Our target is a PglD N-terminal domain-containing protein from Fusobacterium: MEEVVLIGAGGHGKVVLDAILSNPKANIKVIGFLDDGNIEEIAGIKKIGNISEWKKYKDKKFHIAIGNNSFREKLAKEIGEERLITIIHKTAYVSNMSEIGKGSYIGAMVVINPESKVGKCSIINTGSIVEHDCEIGDYAHLSYRVLVGSESKISAMTMIDMGRILERKSNI

Our starting design is an 84-residue minibinder: MKKDYKNMSEEELKEEILKLAAKIRKELKKKNPGMDDDRLSNLYTEEMEKEAKEDPEIAKQYNGDYLFHYAWYLPDEKIEKLLK

Predicted starting complex, target first:
């Protein structure tokens, strides 16, 4: 059983929490969330502090559920990437021939096809498809229903808008 | 408008930069009402980085405190309070 502190309770934070709670087979216990906003509870999980208080949880793992790439990168580097866990929605297909970096989120109905690599702390959001032999950089964010054509490379820190279709061998 | 950040107390400086962040957030949301929130938050980061590039006191605070990155996610009532 992995005990996890979730960071962020905005829209993406709710999506990630739902993904965790809907997959009891993952053996993840969310002990609480850190957030600087007004939300005190989501689906029975309580706010346990502001984001800056992550240092209080010395023996816990984290997932940074924040959609902004730059802020996610800043936190990841301060916390230490080895302390970050990847969350994969139970409905995602992730090929055994692919690689997913630490701290990433792979959303509902996502497909990651063979020989593709997803970097650290990247978000592949709801319904997106990463075709075979793609490289998705660190701290990237593919929004909803993005199609990344085969053999494409997406640079670190890149945000791809919802519904975009990238031709095979794209390089952005 | 050019502000004299280097002669402010630490508390005054943080408050002024938070007001700058809130103003940028408000302007971006107003000009882009249909834009995806995560995309819009990336634009907010770009604007704050431009400000930090032009002023070392802003850079020090922006890089030293999570609050200025996270101001995008603060509740609207907190932002409106800062702008009054």
């Amino acid at each position: 059983m992995e005990e996890v502190v979730l960071i962020g309770a905005g829209g993406h934070g709710k999506v990630v929490l739902d993904a965790i709670l809907s997959n009891p087979k993952a053996n993840i216990k969310v002990i609480g969330f850190l957030d600087d906003g007004n939300i005190e509870e989501i689906a029975g999980i309580k706010k346990i502090g502001n984001i800056s208080e992550w240092k209080k949880y010395k023996d816990k793992k984290f997932h940074i559920a924040i959609g902004n790439n730059s802020f996610r990168e800043k936190l990841a580097k301060e916390i230490g990437e080895e302390r970050l866990i990847t969350i994969i929605h139970k409905t995602a297909y992730v090929s055994n021939m692919s690689e997913i970096g630490k701290g990433s989120y792979i959303g509902a109905m996502v497909v990651i096809n063979p020989e593709s690599k997803v970097g650290k702390c990247s978000i592949i959001n709801t319904g997106s498809i990463v075709e075979h032999d793609c490289e998705i950089g660190d701290y990237a964010h593919l929004s909803y229903r993005v199609l990344v054509g085969s053999e494409s490379k997406i640079s670190a820190m890149t945000m791809i808008d919802m519904g975009r279709i990238l031709e095979r061998k794209s390089n952005i | 408008m050019k502000k004299d950040y280097k002669n402010m107390s630490e508390e005054e400086l943080k408050e002024e930069i938070l007001k700058l962040a809130a103003k940028i957030r408000k302007e971006l949301k107003k000009k882009n009402p249909g834009m995806d929130d995560d995309r819009l938050s990336n634009l907010y980061t770009e604007e704050m980085e431009k400000e930090a590039k032009e002023d070392p006191e802003i850079a020090k605070q922006y890089n030293g405190d999570y609050l200025f990155h996270y101001a995008w996610y603060l509740p609207d009532e907190k932002i409106e309070k800062l702008l009054k």

The site on the target combines a largely nonpolar patch around Ile51, Ile66, Phe71 and Leu75, polar loops carrying Asp35, Asp36 and Asn68, and a flank that includes Tyr144, Met159 and Asp161. Every structure and outcome here is a computer prediction, with nothing measured at the bench. We compare each variant with the baseline, the best design so far. Swapped residues always belong to the binder, and the partners they touch belong to the target.

We begin with Asp38→Glu and Glu77→Gln together, and what they do to predicted binding is weaken it. Asp38, in the binder's second helix, rests against the target's Gly67 and His141, while Glu77, in the fifth helix, hydrogen-bonds to Asn38. One swap adds length and the other removes charge. The variant cannot be placed reliably on the target, so we cannot blame either, and we keep the baseline.

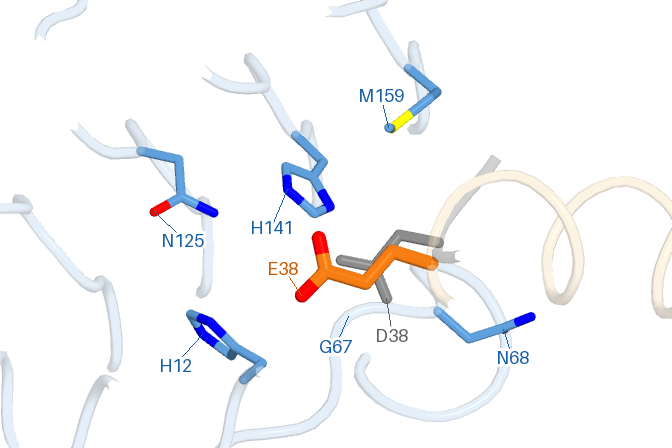
Asp38→Glu near the target's Gly67, Asn68 and His141, with the old side chain gray, the new one orange and target residues blue. These views use one predicted model apiece and draw its polar contacts as dashes; only those that persist from model to model count as bonds in the text.

What is modeled next is Glu77→Phe alone, and it appears to impair binding. A phenyl ring cannot supply glutamate's hydrogen bond to the target's Asn38. That may be the cost, although the new arrangement is too uncertain to read.

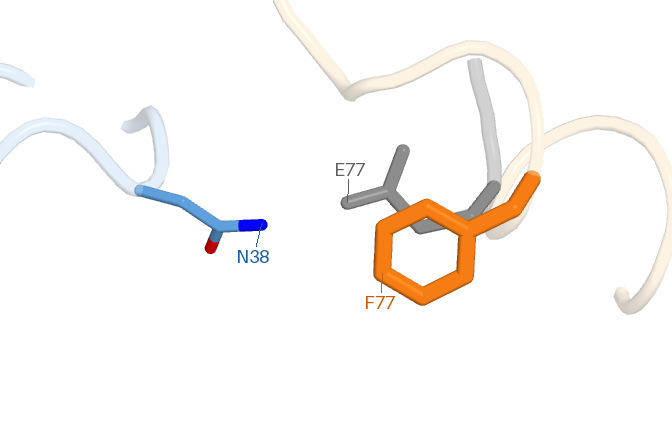
Glu77→Phe beside the target's Asn38.

Now Ile17→Val, which is expected to strengthen the complex. This swap trims one carbon from a side chain in the first helix, and neither residue makes lasting contact with the target. The interface offers no explanation, though the binder's own packing might change. Val17 joins the baseline.

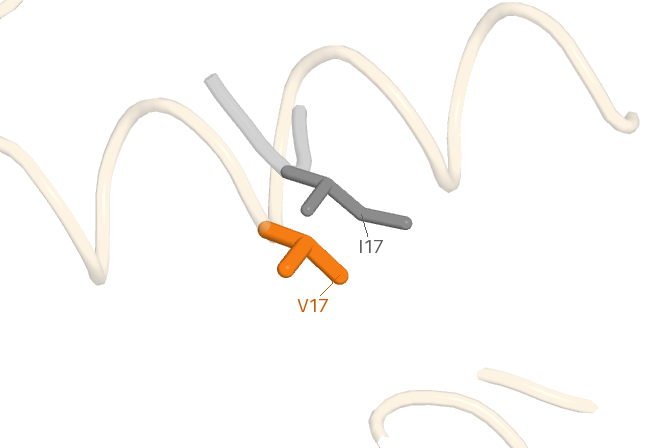
Ile17→Val, with no target residue near enough to show.

What Arg39→Ser does to predicted binding is strengthen it greatly. Arginine, in the second helix, forms a salt bridge with the target's Asp161. Serine hydrogen-bonds to that same aspartate and lies against Met159. The binder's Asn42 now reaches Met159 too, and its Tyr66 gains contact with Trp54. A short polar side chain plausibly lets the helix sit closer, which may be worth more than an exposed salt bridge. We carry Ser39 forward along with Val17.

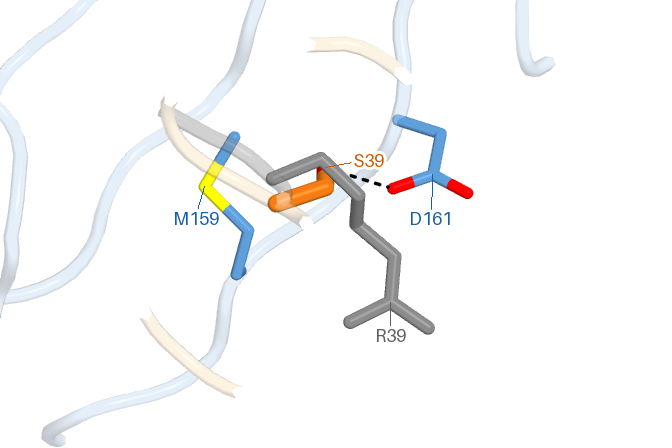
Arg39→Ser with the target's Met159 and Asp161.

What we model here is Asn63→Asp, and it appears to impair binding severely. Asn63, in the third helix, makes a backbone hydrogen bond with the target's Lys74. You might expect a negative charge to suit a lysine, yet aspartate only grazes it, and the binder's His69 loses Lys74 as well. Local geometry seems to matter more than charge pairing.

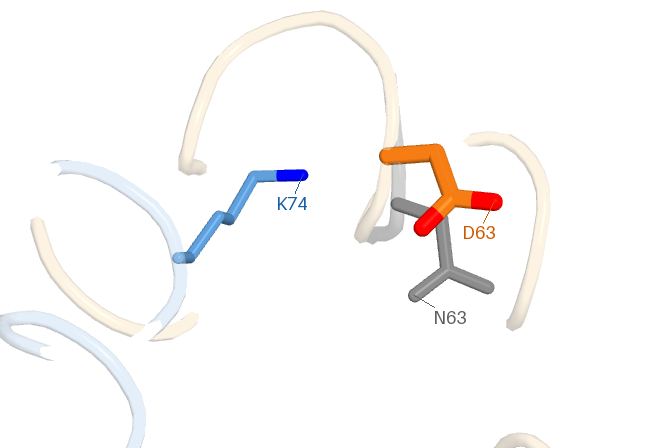
Asn63→Asp beside the target's Lys74.

Take Asp36→Glu, which is expected to weaken the complex substantially. This binder loop residue touches the target's Met162, and the longer glutamate also reaches Tyr144, packing against it and forming a hydrogen bond. But the binder shifts on the target, and its Tyr66 loses Ile51 and Trp54. The local gain may come at the expense of the fit elsewhere, so the baseline stands.

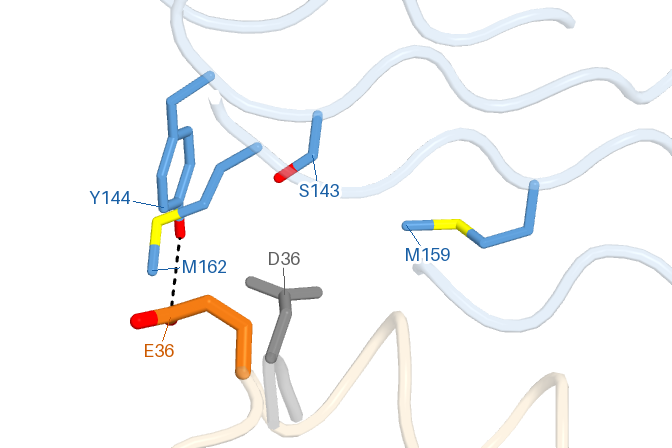
Asp36→Glu with the target's Tyr144, Met159 and Met162.

What Glu49→Val does to modeled binding is weaken it sharply. Glu49, in the second helix, only brushes the target's Ser70, and valine makes no steady contact. Meanwhile the binder's Tyr66 loses Trp54 and its His69 loses Lys74. So faint a contact hardly explains the outcome, but branched valine is a poorer helix former and may disturb the scaffold.

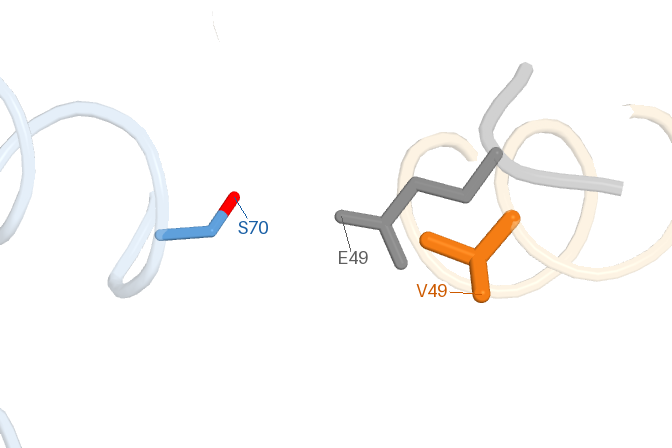
Glu49→Val near the target's Ser70.

What is modeled in this case is Asp37→Glu with Ser39→Arg, and the pair appears to impair binding badly. Position 37 stays clear of the target either way. Arginine restores the salt bridge to Asp161, but the binder's residues 39 and 42 both lose Met159. That mirrors the earlier swap at 39, though Glu37 may contribute.

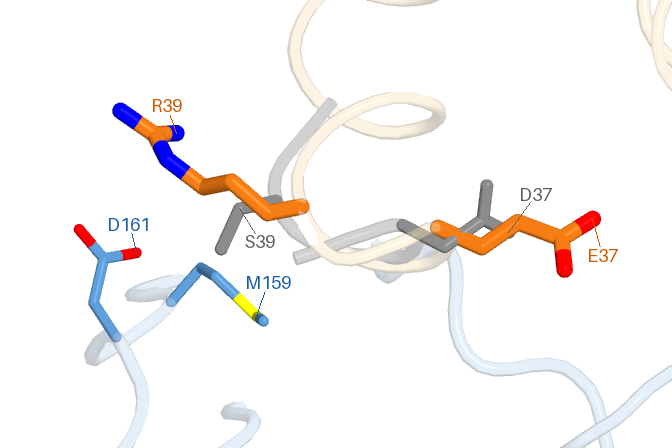
Ser39→Arg and Asp37→Glu, with the target's Met159 and Asp161.

Consider His69→Tyr with Lys78→Phe, together expected to weaken the complex greatly. In the fourth helix, tyrosine keeps histidine's contacts with the target's Phe71 and Lys74. In the fifth, phenylalanine gives up lysine's light touch on the loop from Asp36 to Asn38. The binder's Tyr70 also stops packing against Asp35 and Ile66. The bigger ring at 69 may crowd its neighbor, or the acidic loop may prefer lysine; we cannot separate the two.

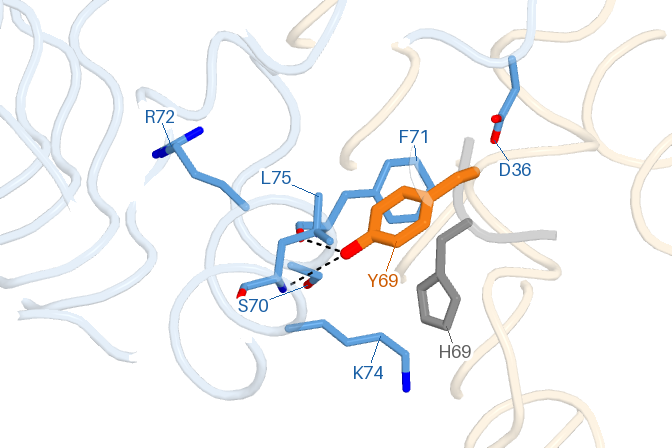
His69→Tyr with the target's Phe71 and Lys74.

What Tyr70→Trp does to predicted binding is weaken it considerably. Tyr70, in the fourth helix, lies against the target's Ile51, Ile66 and Phe71 and hydrogen-bonds to Asp35. Tryptophan keeps those nonpolar partners but bonds to Asp36 instead, and the binder's Tyr66 loses Ile51, Ser52 and its bond to Trp54. The larger ring seems to fit only by unsettling the tyrosine next to it.

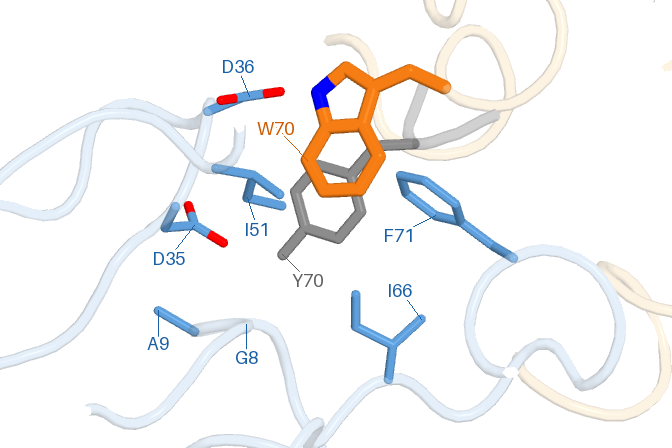
Tyr70→Trp among the target's Asp35, Asp36, Ile51, Ile66 and Phe71.

Next we model Leu74→Pro, and it appears to impair binding severely. Leu74 sits in a binder loop and leans on the target's Asp36. Proline constrains the backbone and, placed just before the binder's Pro75, could reshape that loop. This remains a guess, since no dependable bound arrangement emerges.

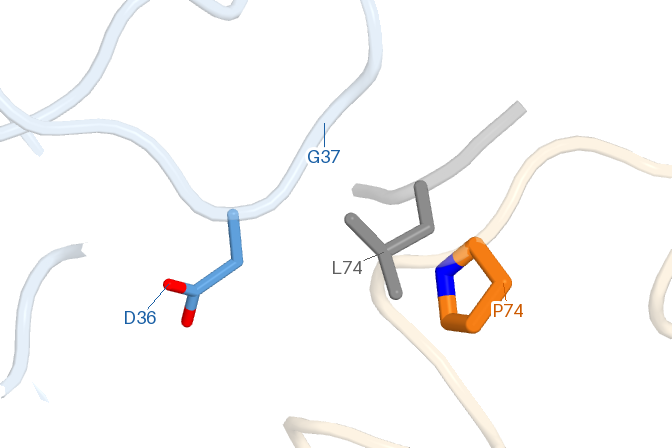
Leu74→Pro near the target's Asp36 and Gly37.

Asn63→Tyr with Tyr66→Phe is expected to leave the complex much weaker. Tyr63 loses the backbone hydrogen bond to the target's Lys74. Tyr66, in the fourth helix, hydrogen-bonds to Trp54 and Glu78 and packs widely, including on Ile51, Phe71 and Leu75, whereas phenylalanine retains only Lys74. The hydroxyl may hold the ring in place, but the swap at 63 could share the blame.

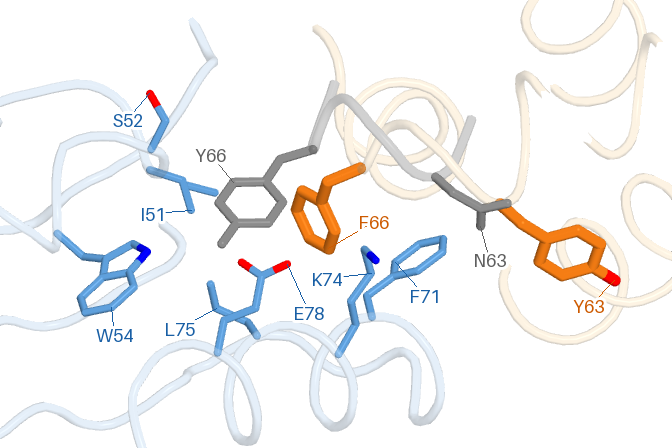
Tyr66→Phe and Asn63→Tyr, with the target's Trp54, Phe71, Lys74 and Glu78.

What Glu77→Tyr does to computed binding is weaken it markedly. In this baseline, glutamate makes only glancing contact with the target's Asn38, and tyrosine finds no steady partner. Farther away, the binder's Tyr66 and His69 lose some packing. The local contacts do not explain so large a drop, but both aromatics tried here have fared poorly.

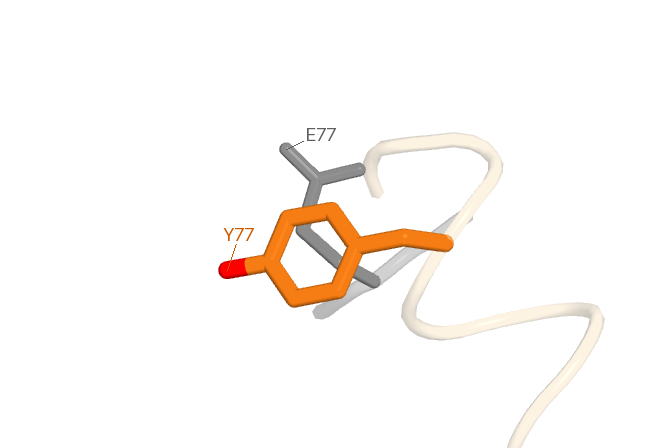
Glu77→Tyr, with the old binder overlaid on the new pose and no target residue near enough to show.

What is modeled now is Tyr70→Ala, and it appears to impair binding, though less than tryptophan does. Alanine keeps only the target's Phe71, giving up the Asp35 hydrogen bond and the remaining packing. The binder's Tyr73 and Pro75 pick up contacts, which may soften the loss. Tyrosine's size and hydroxyl seem well matched to this pocket.

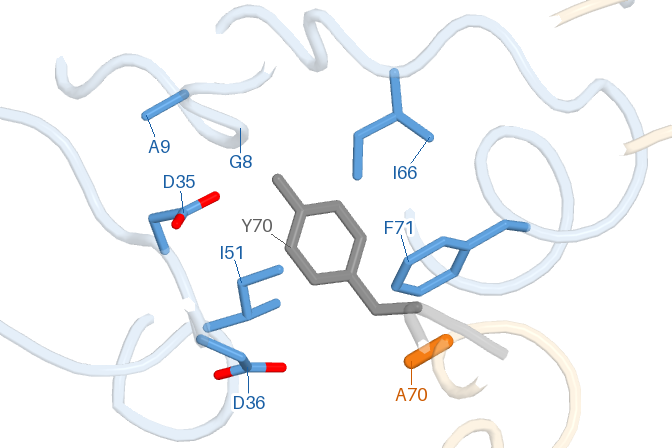
Tyr70→Ala among the target's Asp35, Ile51, Ile66 and Phe71.

Now Tyr66→Met, which is expected to weaken the complex greatly. Methionine still touches the target's Phe71, Lys74 and Leu75, but cannot replace the hydrogen bonds to Trp54 and Glu78. The binder's Tyr70 also trades its bond with Asp35 for one with Asp36. With this swap made alone, we have better grounds to infer that nonpolar bulk is insufficient at 66.

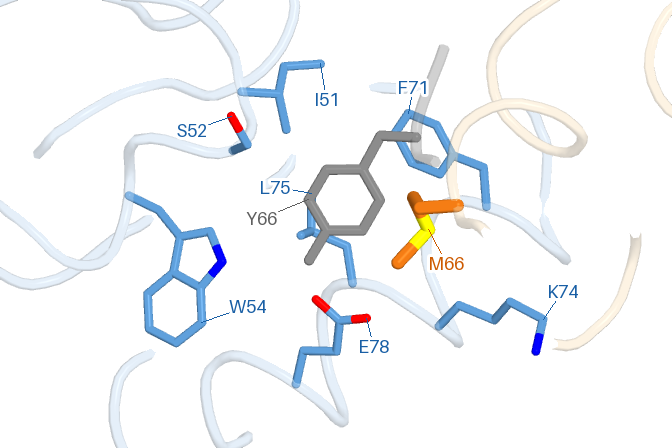
Tyr66→Met with the target's Trp54, Phe71, Lys74, Leu75 and Glu78.

What Asp36→Glu and Glu51→Ala do together to predicted binding is strengthen it. Glu36 trades the target's Met162 for packing and a hydrogen bond with Tyr144. The binder's Tyr66 stops packing on Trp54 but keeps its hydrogen bond there. Position 51, in the second helix, has no steady target contact before or after. Since Glu36 alone fared far worse on this same baseline, Ala51 evidently changes its effect, perhaps by stabilizing the helix or removing a charge. Ala51 is never tried alone, and both swaps enter the baseline.

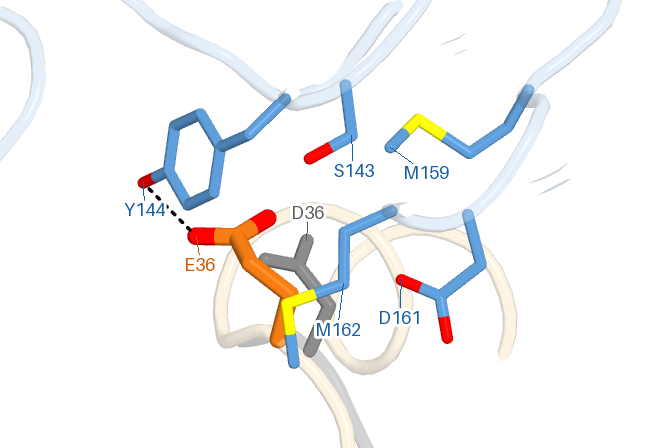
Asp36→Glu with the target's Tyr144, Asp161 and Met162.

Here we model Asp38→Ser with Tyr73→Asp, and they appear to impair binding severely. Asp38 lies against the target's Gly67 and His141. Tyr73, in the fourth helix, packs on Ile66 and Asn68 and hydrogen-bonds to the Asn68 backbone. Aspartate lacks that reach and would put a charge near a nonpolar surface. With two swaps and no trustworthy placement, however, the cause stays open.

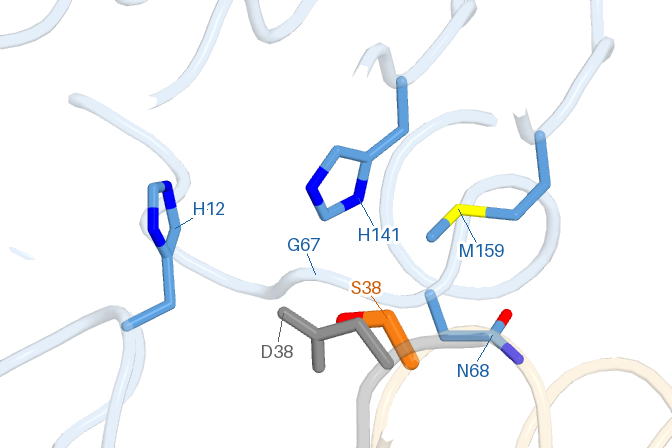
Asp38→Ser near the target's Gly67, Asn68 and His141.

Tyr66→Leu with Leu74→Ser is expected to weaken the complex substantially. Leu66 keeps only the target's Lys74 and forms neither of tyrosine's hydrogen bonds, while Ser74 loses contact with Asp36. The binder's Tyr70 also lets go of Asp35. Either swap could matter, but the losses at 66 resemble those with phenylalanine.

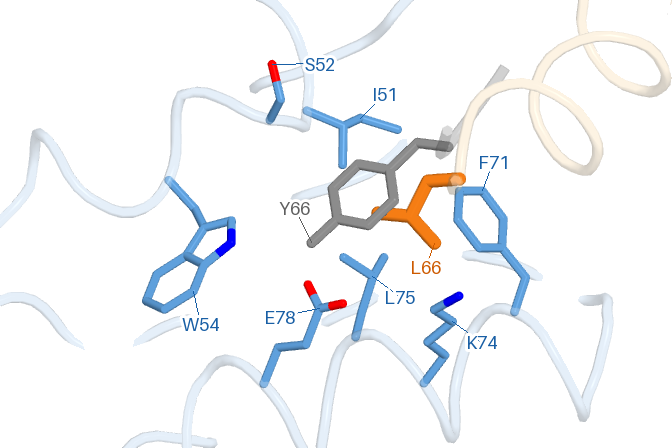
Tyr66→Leu with the target's Trp54, Phe71, Lys74 and Glu78.

The best design therefore carries Ile17→Val, Asp36→Glu, Arg39→Ser and Glu51→Ala. It is predicted to bind far better than the starting design, and its interface is modeled with confidence.

Its sequence is: MKKDYKNMSEEELKEEVLKLAAKIRKELKKKNPGMEDDSLSNLYTEEMEKAAKEDPEIAKQYNGDYLFHYAWYLPDEKIEKLLK

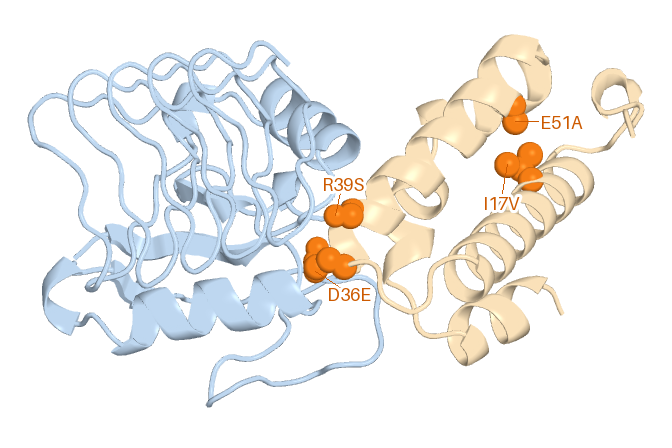
The final complex, with the target pale blue, the binder pale orange and the side chains that differ from the start as orange spheres.

So what does this target want? The predictions favor tyrosines at binder positions 66 and 70, each pairing a ring on the nonpolar patch with hydrogen bonding, to Trp54 and Glu78 for the first and Asp35 for the second. The binder's His69 and Tyr73 extend that surface, its Asn63 holds Lys74, and its Ser41 and Thr45 bond to Asn68, although these last two are never varied. Facing the target's Met159 and Asp161, the predictions favor a small polar serine at 39 over arginine. Glutamate at 36 reaches Tyr144, but is favored only alongside Ala51, and Val17 helps from outside the interface.

The predictions argue against nonpolar replacements at 66, a larger or much smaller residue at 70, aspartate at 63, valine at 49, proline at 74 and aromatics at 77. Above all, they favor keeping the two central tyrosines seated, since a new contact elsewhere need not make up for disturbing them.